# Designing a nanobody against a bacterial phosphatase

The site considered here on 3-deoxy-D-manno-octulosonate 8-phosphate phosphatase poses a problem of mixed chemistry. Hydrophobic side chains lie among charged residues and exposed loop backbone, so a binder must cover nonpolar surface without leaving buried polar groups unpaired. All structures and binding effects described here are computed, not measured.

Target sequence: MILNKKTLLSKIKLFIFDFDGVLTNNTVYLDQNGNELVNCSRSDGLAFDLLRKLNKDMYIISTETNPVVNARAKKLKVPVLQGIKNKAELLEDIVQDNNFEFSQVCYIGNDINDYFAMKLCGLKVCPSDSHKRIIEIADVVLSSKGGHGIVRELIEDVFQIDMLEVLYTKGNK

Starting nanobody: QLQLVESGGGLVQAGGSMRLSCAASRNTDIVSMGWHRQAPGKQRELVAKITIRNAYYADSVKGRFTISRDNTKNTVYLQMNSLKVEDTAVYYCAASVLADVDDYWGQGTQVTVSS

Modelled complex:
Amino acid sequence: MILNKKTLLSKIKLFIFDFDGVLTNNTVYLDQNGNELVNCSRSDGLAFDLLRKLNKDMYIISTETNPVVNARAKKLKVPVLQGIKNKAELLEDIVQDNNFEFSQVCYIGNDINDYFAMKLCGLKVCPSDSHKRIIEIADVVLSSKGGHGIVRELIEDVFQIDMLEVLYTKGNK
Amino acid sequence: QLQLVESGGGLVQAGGSMRLSCAASRNTDIVSMGWHRQAPGKQRELVAKITIRNAYYADSVKGRFTISRDNTKNTVYLQMNSLKVEDTAVYYCAASVLADVDDYWGQGTQVTVSS
Repeated sequence: MILNKKTLLSKIKLFIFDFDGVLTNNTVYLDQNGNELVNCSRSDGLAFDLLRKLNKDMYIISTETNPVVNARAKKLKVPVLQGIKNKAELLEDIVQDNNFEFSQVCYIGNDINDYFAMKLCGLKVCPSDSHKRIIEIADVVLSSKGGHGIVRELIEDVFQIDMLEVLYTKGNK
Repeated sequence: QLQLVESGGGLVQAGGSMRLSCAASRNTDIVSMGWHRQAPGKQRELVAKITIRNAYYADSVKGRFTISRDNTKNTVYLQMNSLKVEDTAVYYCAASVLADVDDYWGQGTQVTVSS
């Protein structure tokens, strides 16, 4: 029942990350002027670098228009897909427009608005503090909570990739 | 084409124990396996799930049930302790396979807990 770790990752071409509750701990610091701040894990930065080095396509999907989503995505060098009545419909458009198959998509989500988009995907992943309905459909339930290095855990512990070798060994590609 | 075969069900007194087994016909690309149950007149519910990373348990069975796996036999076990009449149900094994959007299901095994 144990997959070859390289085989698991090699079947995936597209990664979809929800923002709130996945890349953040799903809380917001508000000030009296309505400015919103979120807390993101620094450890996820290298995990995104690794996926990029392996030529994986990636999108952050958010229903939020808050500039903090774009600011984080810019730092991670990951495109944001907004705009956004329905995450499943957006995902269908991405898959169709870019000639992916849903079997090649890994979706990381945590809450009921991810449910139908996740059900379309070949690999369904969620943080440990996800909604019960998301845990029910997930292929992988991570040990970390949202915002606590879940992308790092996905790379190192689920796909079991040696990040040092992939990122920092010259000519290793 | 993946087949799941449950075994180990039957009749047990309340407070007793029982172990269910689920053998998969092949071991390629299975990313998770688990147990669901359906009591008469109720919807099917997740009982326990084991993934390549972690195990998950429904609140109603935490501390009483333990899911485990033997990767050499492609088999998942559900150890059920401190059984209650409410645990009476048909128990179904389910498996998720990488890149298949639909799960695979066994035929079910009856567990009956008598008072």

Residues are numbered sequentially along each chain, not by an antibody scheme. At the start, the binder's CDR1 lies against the target's N-terminus and D139, CDR2 follows target residues 135–143, and CDR3 reaches target L8, K11 and L123. Each design edits the template, meaning the best design so far.

Design 1. R53S/L98Y is computed to be favorable and becomes the template. In CDR3, Y98 keeps the leucine's contacts with target L8, K11 and L123, adds G122, and hydrogen-bonds to the S103 backbone. In CDR2, serine gives up the arginine's salt bridges to target E153 and D157. Tyrosine plausibly suits a hydrophobic patch with a polar rim, but neither edit can be credited separately.

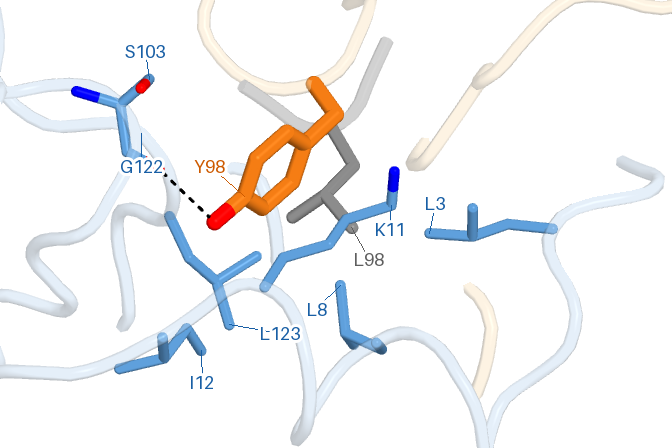
L98Y near target L8, K11, S103, G122 and L123, with the old side chain gray, the new one orange and target residues blue. Only one of the repeated predictions is pictured each time, with dashes for its possible hydrogen bonds; only those that persist from model to model count as bonds in the text.

Design 2. With V101R, the modelled interaction gets stronger, and the edit is kept. This CDR3 valine only grazes target K119, and arginine makes similarly faint contact with target F102, K119 and L120. These contacts do not explain the gain.

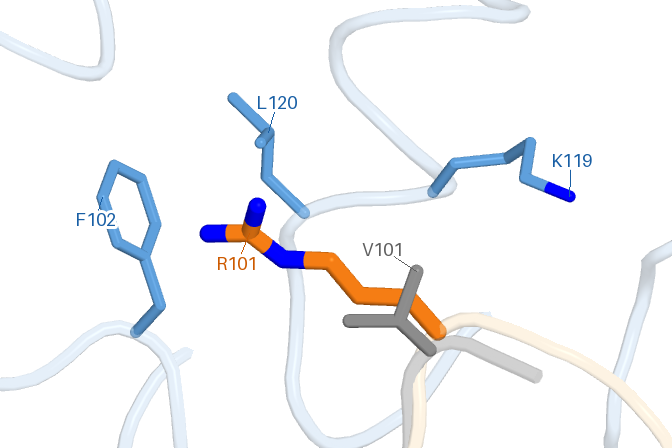
V101R beside target F102, K119 and L120.

Design 3. V31Y is computed to be strongly unfavorable, so the template stands. In CDR1, valine rests against target L3 and D139, and tyrosine reaches further to L8, G122 and L123. Binder Y98, however, loses its contacts with target L8 and G122 and its hydrogen bond to S103. The two rings probably compete for the same space.

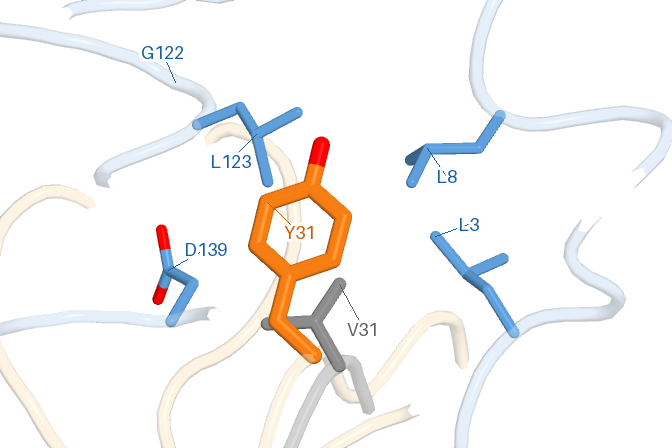
V31Y among target L3, L8, G122, L123 and D139.

Design 4. I30Y weakens the modelled interaction and is dropped. This CDR1 position keeps its backbone hydrogen bonds to target M1 and L3, and the ring adds packing against M1 and I2. Elsewhere, binder A99 loses its backbone hydrogen bond to target G122. Accommodating the ring may shift the whole binder.

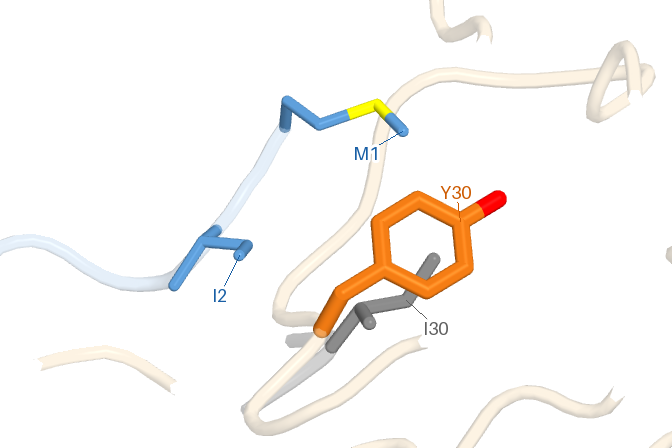
I30Y next to target M1 and I2.

Design 5. N54L makes the modelled interaction much weaker and is not kept. The CDR2 asparagine hydrogen-bonds to target S143 and the V141 backbone, whereas leucine can only lean against S143. Binder T51, S53 and Y56 also lose packing. A nonpolar group on this polar edge appears to unsettle the surrounding loop.

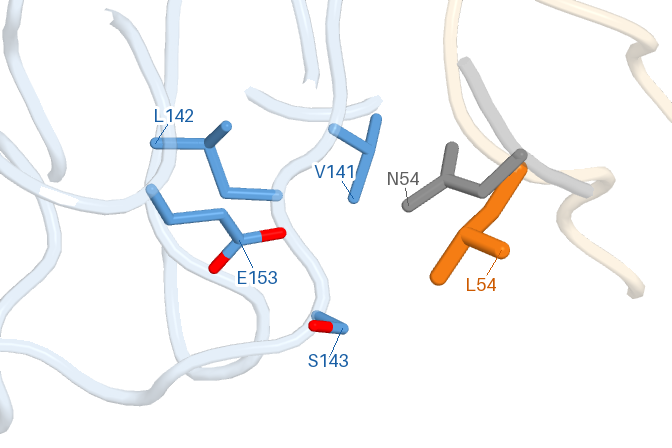
N54L with target V141, L142, S143 and E153.

Design 6. The pair I52L/Y98E is computed to be highly unfavorable and is discarded. In CDR2, L52 trades target I2 for V140 while retaining K5 and V158. Binder E98 forms a salt bridge with target K11 but loses the ring's contacts with L3, S103, G122 and L123. A carboxylate is likely a poor cover for this patch, although I52L may share the cost.

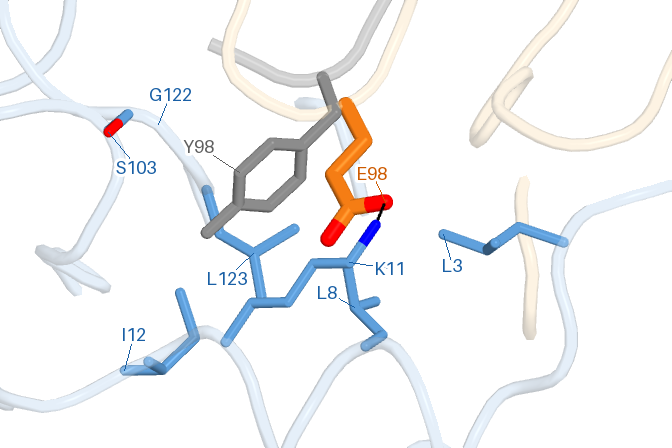
Y98E among target L3, L8, K11, S103, G122 and L123.

Design 7. R26G/Y98W leaves the modelled interaction about the same, and the template is unchanged. Position 26 in CDR1 has no lasting target contact as either residue. Binder W98 retains only packing against target K11 and S103, and binder N54 loses its hydrogen bonds. New contacts from binder I30 to target M1, and from binder S32 and K49 to target D139, may compensate.

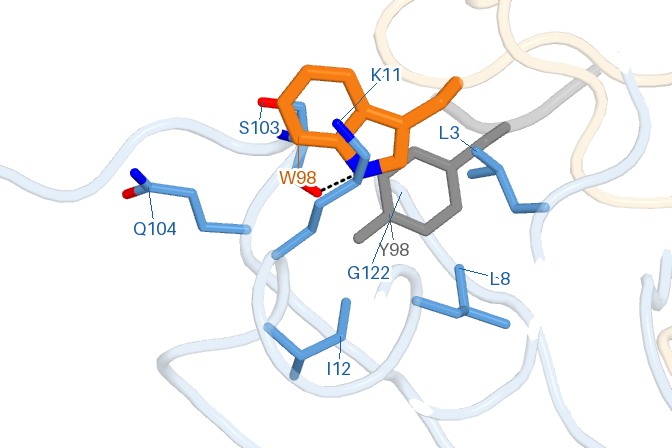
Y98W near target L3, L8, K11, S103 and G122.

Design 8. Y98V is computed to be unfavorable, so tyrosine stays. Valine still touches target L8 and K11, but no longer reaches L3, S103, G122 or L123, and the hydrogen bond to S103 disappears. This single edit suggests that tyrosine's reach and hydrogen bonding matter beyond simple hydrophobicity.

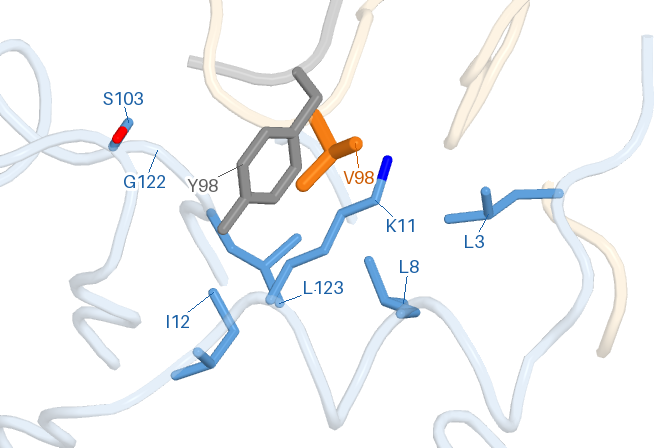
Y98V with target L3, L8, K11, S103, G122 and L123.

Design 9. With Y98W/R101T, the modelled interaction gets much weaker, and neither edit is retained. Tryptophan lies against target L8, K11, I12, G122 and L123 but lacks the bond to S103, while threonine only brushes target K119. Since tryptophan is tolerated in design 7 and arginine helps in design 2, losing binder R101 is a likely contributor. The tryptophan sits differently here, however, so the comparison is imperfect.

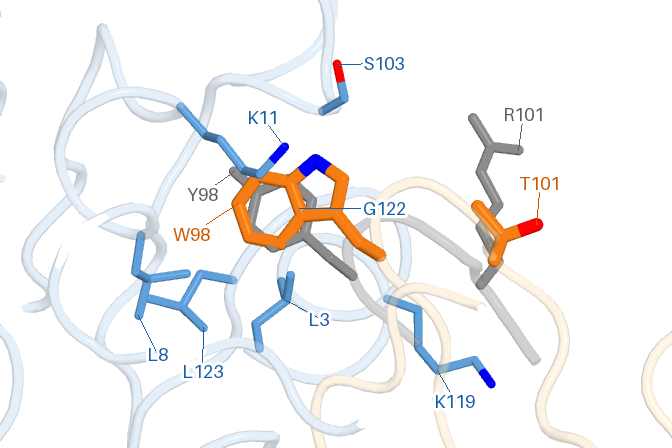
Y98W/R101T near target L8, K11, S103, K119, G122 and L123.

Design 10. S53M gives a weaker modelled interaction and is set aside. Serine touches target V158, and methionine adds V140, L142 and E153, so the extra packing does not account for the result. A long side chain may crowd CDR2, or shield target E153 from water without offering it a polar partner.

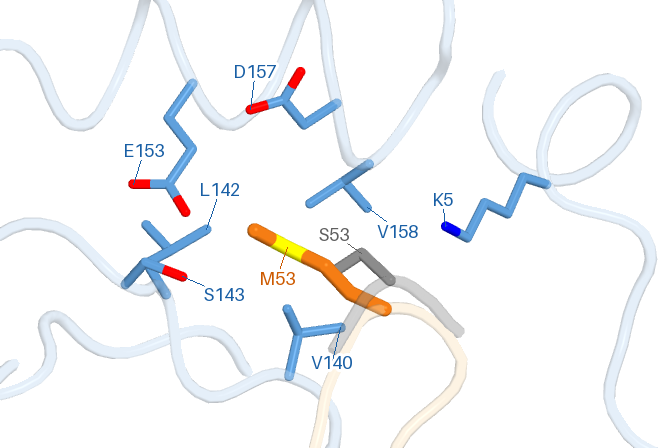
S53M beside target V140, L142, E153, D157 and V158.

Design 11. V31L is computed to be favorable and joins the template. Leucine keeps target L3 and D139 and extends to L8 and L123. Binder S96 gains a hydrogen bond to target D139, although binder A99 loses its contacts with target S103 and G122. Unlike the tyrosine of design 3, leucine seems to fill the hydrophobic space without displacing binder Y98.

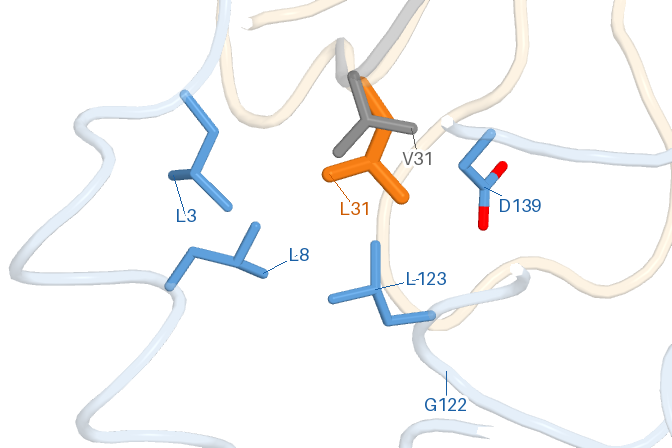
V31L among target L3, L8, G122, L123 and D139.

Design 12. After S96Y, the modelled interaction gets weaker, and the template keeps its serine. This CDR3 position exchanges a hydrogen bond to target D139 for one to the E136 backbone, and binder T51 also loses contact with D139. A small hydroxyl side chain probably fits beside the aspartate more easily than a ring does.

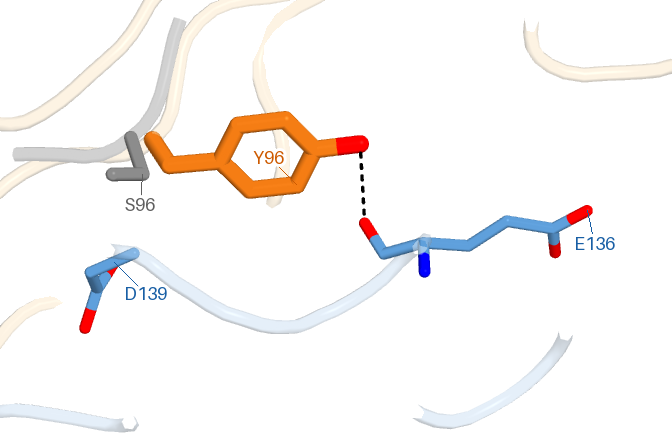
S96Y next to target E136 and D139.

Design 13. S53G/S96Y is computed to be strongly unfavorable and is not carried forward. Glycine loses the contact with target V158, and tyrosine only skims I137 and D139, forming no hydrogen bond. Binder I30 also loses its backbone bond to target L3. The penalty exceeds that of S96Y alone, perhaps because glycine leaves CDR2 more flexible.

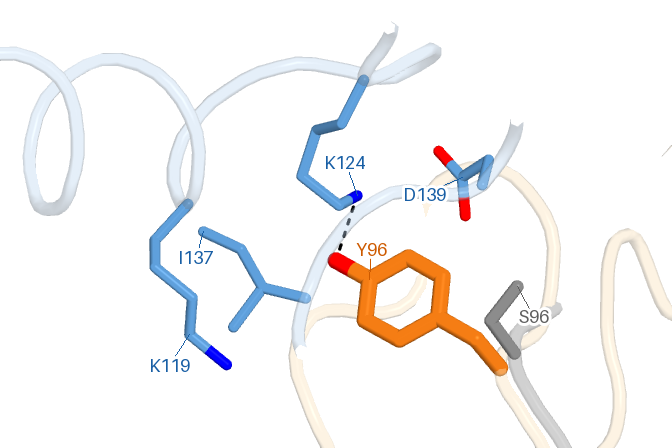
S96Y with target K119, K124, I137 and D139.

Design 14. I52L/S96Y greatly weakens the modelled interaction, leaving the template as it is. Leucine keeps target V140 and a backbone hydrogen bond to K5, but loses the isoleucine's packing against I2, K5 and V158. Tyrosine again trades target D139 for the E136 backbone. Comparison with design 12 suggests that isoleucine's branching fits position 52 better.

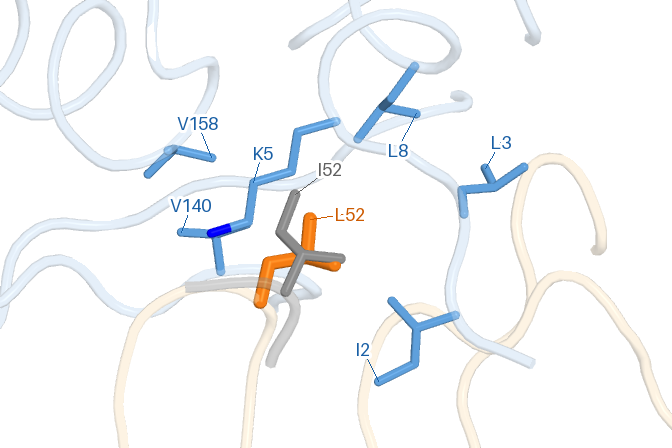
I52L near target I2, K5, V140 and V158.

Design 15. S32A/S96Y is computed to be roughly neutral and is not adopted. In CDR1, serine and alanine both make only glancing contact around target D139. Tyrosine loses the bond to D139, but bonds to the target E136 backbone and now packs against I137. Alanine seems to offset the cost of S96Y, possibly by leaving room for the ring.

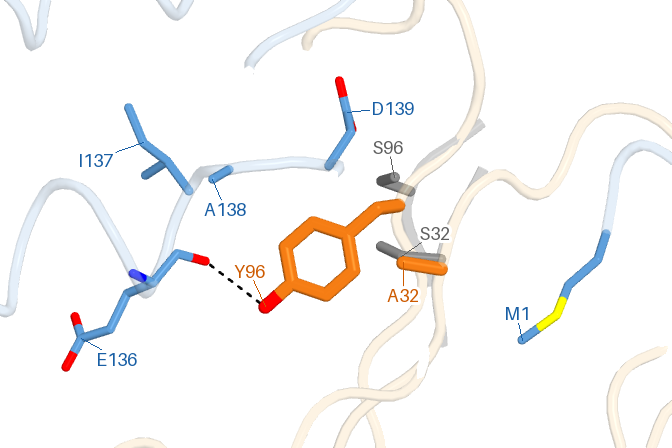
S32A/S96Y with target M1, E136, I137, A138 and D139.

The best design overall is design 11, which carries V31L/R53S/L98Y/V101R. Its modelled interaction is much stronger than that of the starting nanobody, and its interface is predicted with confidence.

Final sequence: QLQLVESGGGLVQAGGSMRLSCAASRNTDILSMGWHRQAPGKQRELVAKITISNAYYADSVKGRFTISRDNTKNTVYLQMNSLKVEDTAVYYCAASVYADRDDYWGQGTQVTVSS

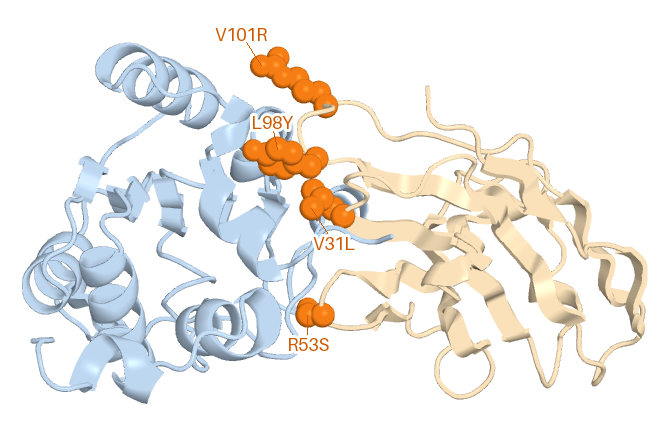
The final complex, with the target pale blue, the binder pale orange and the side chains of V31L/R53S/L98Y/V101R as orange spheres.

The predictions favor a binder that covers the target's L3, L8 and L123 patch with two compatible shapes: leucine at position 31 and tyrosine at 98, which also bonds to the target S103 backbone. A second ring at 31 is disfavored, as is valine and probably glutamate at 98. Isoleucine is preferred at binder positions 30 and 52, against the target's N-terminal residues. Arginine is favored at 101, although its contacts do not show why.

Along the target's 135–143 stretch, the predictions favor compact polar residues: binder N54 for target V141 and S143, and binder S96 for target D139. Binder K49, never edited, also bonds to the backbone there, and serine is preferred at nearby position 53. The edits to avoid are leucine at 54, methionine at 53, and tyrosine at 30 or, without S32A, at 96. Added bulk is predicted to help only where it leaves room for neighboring side chains.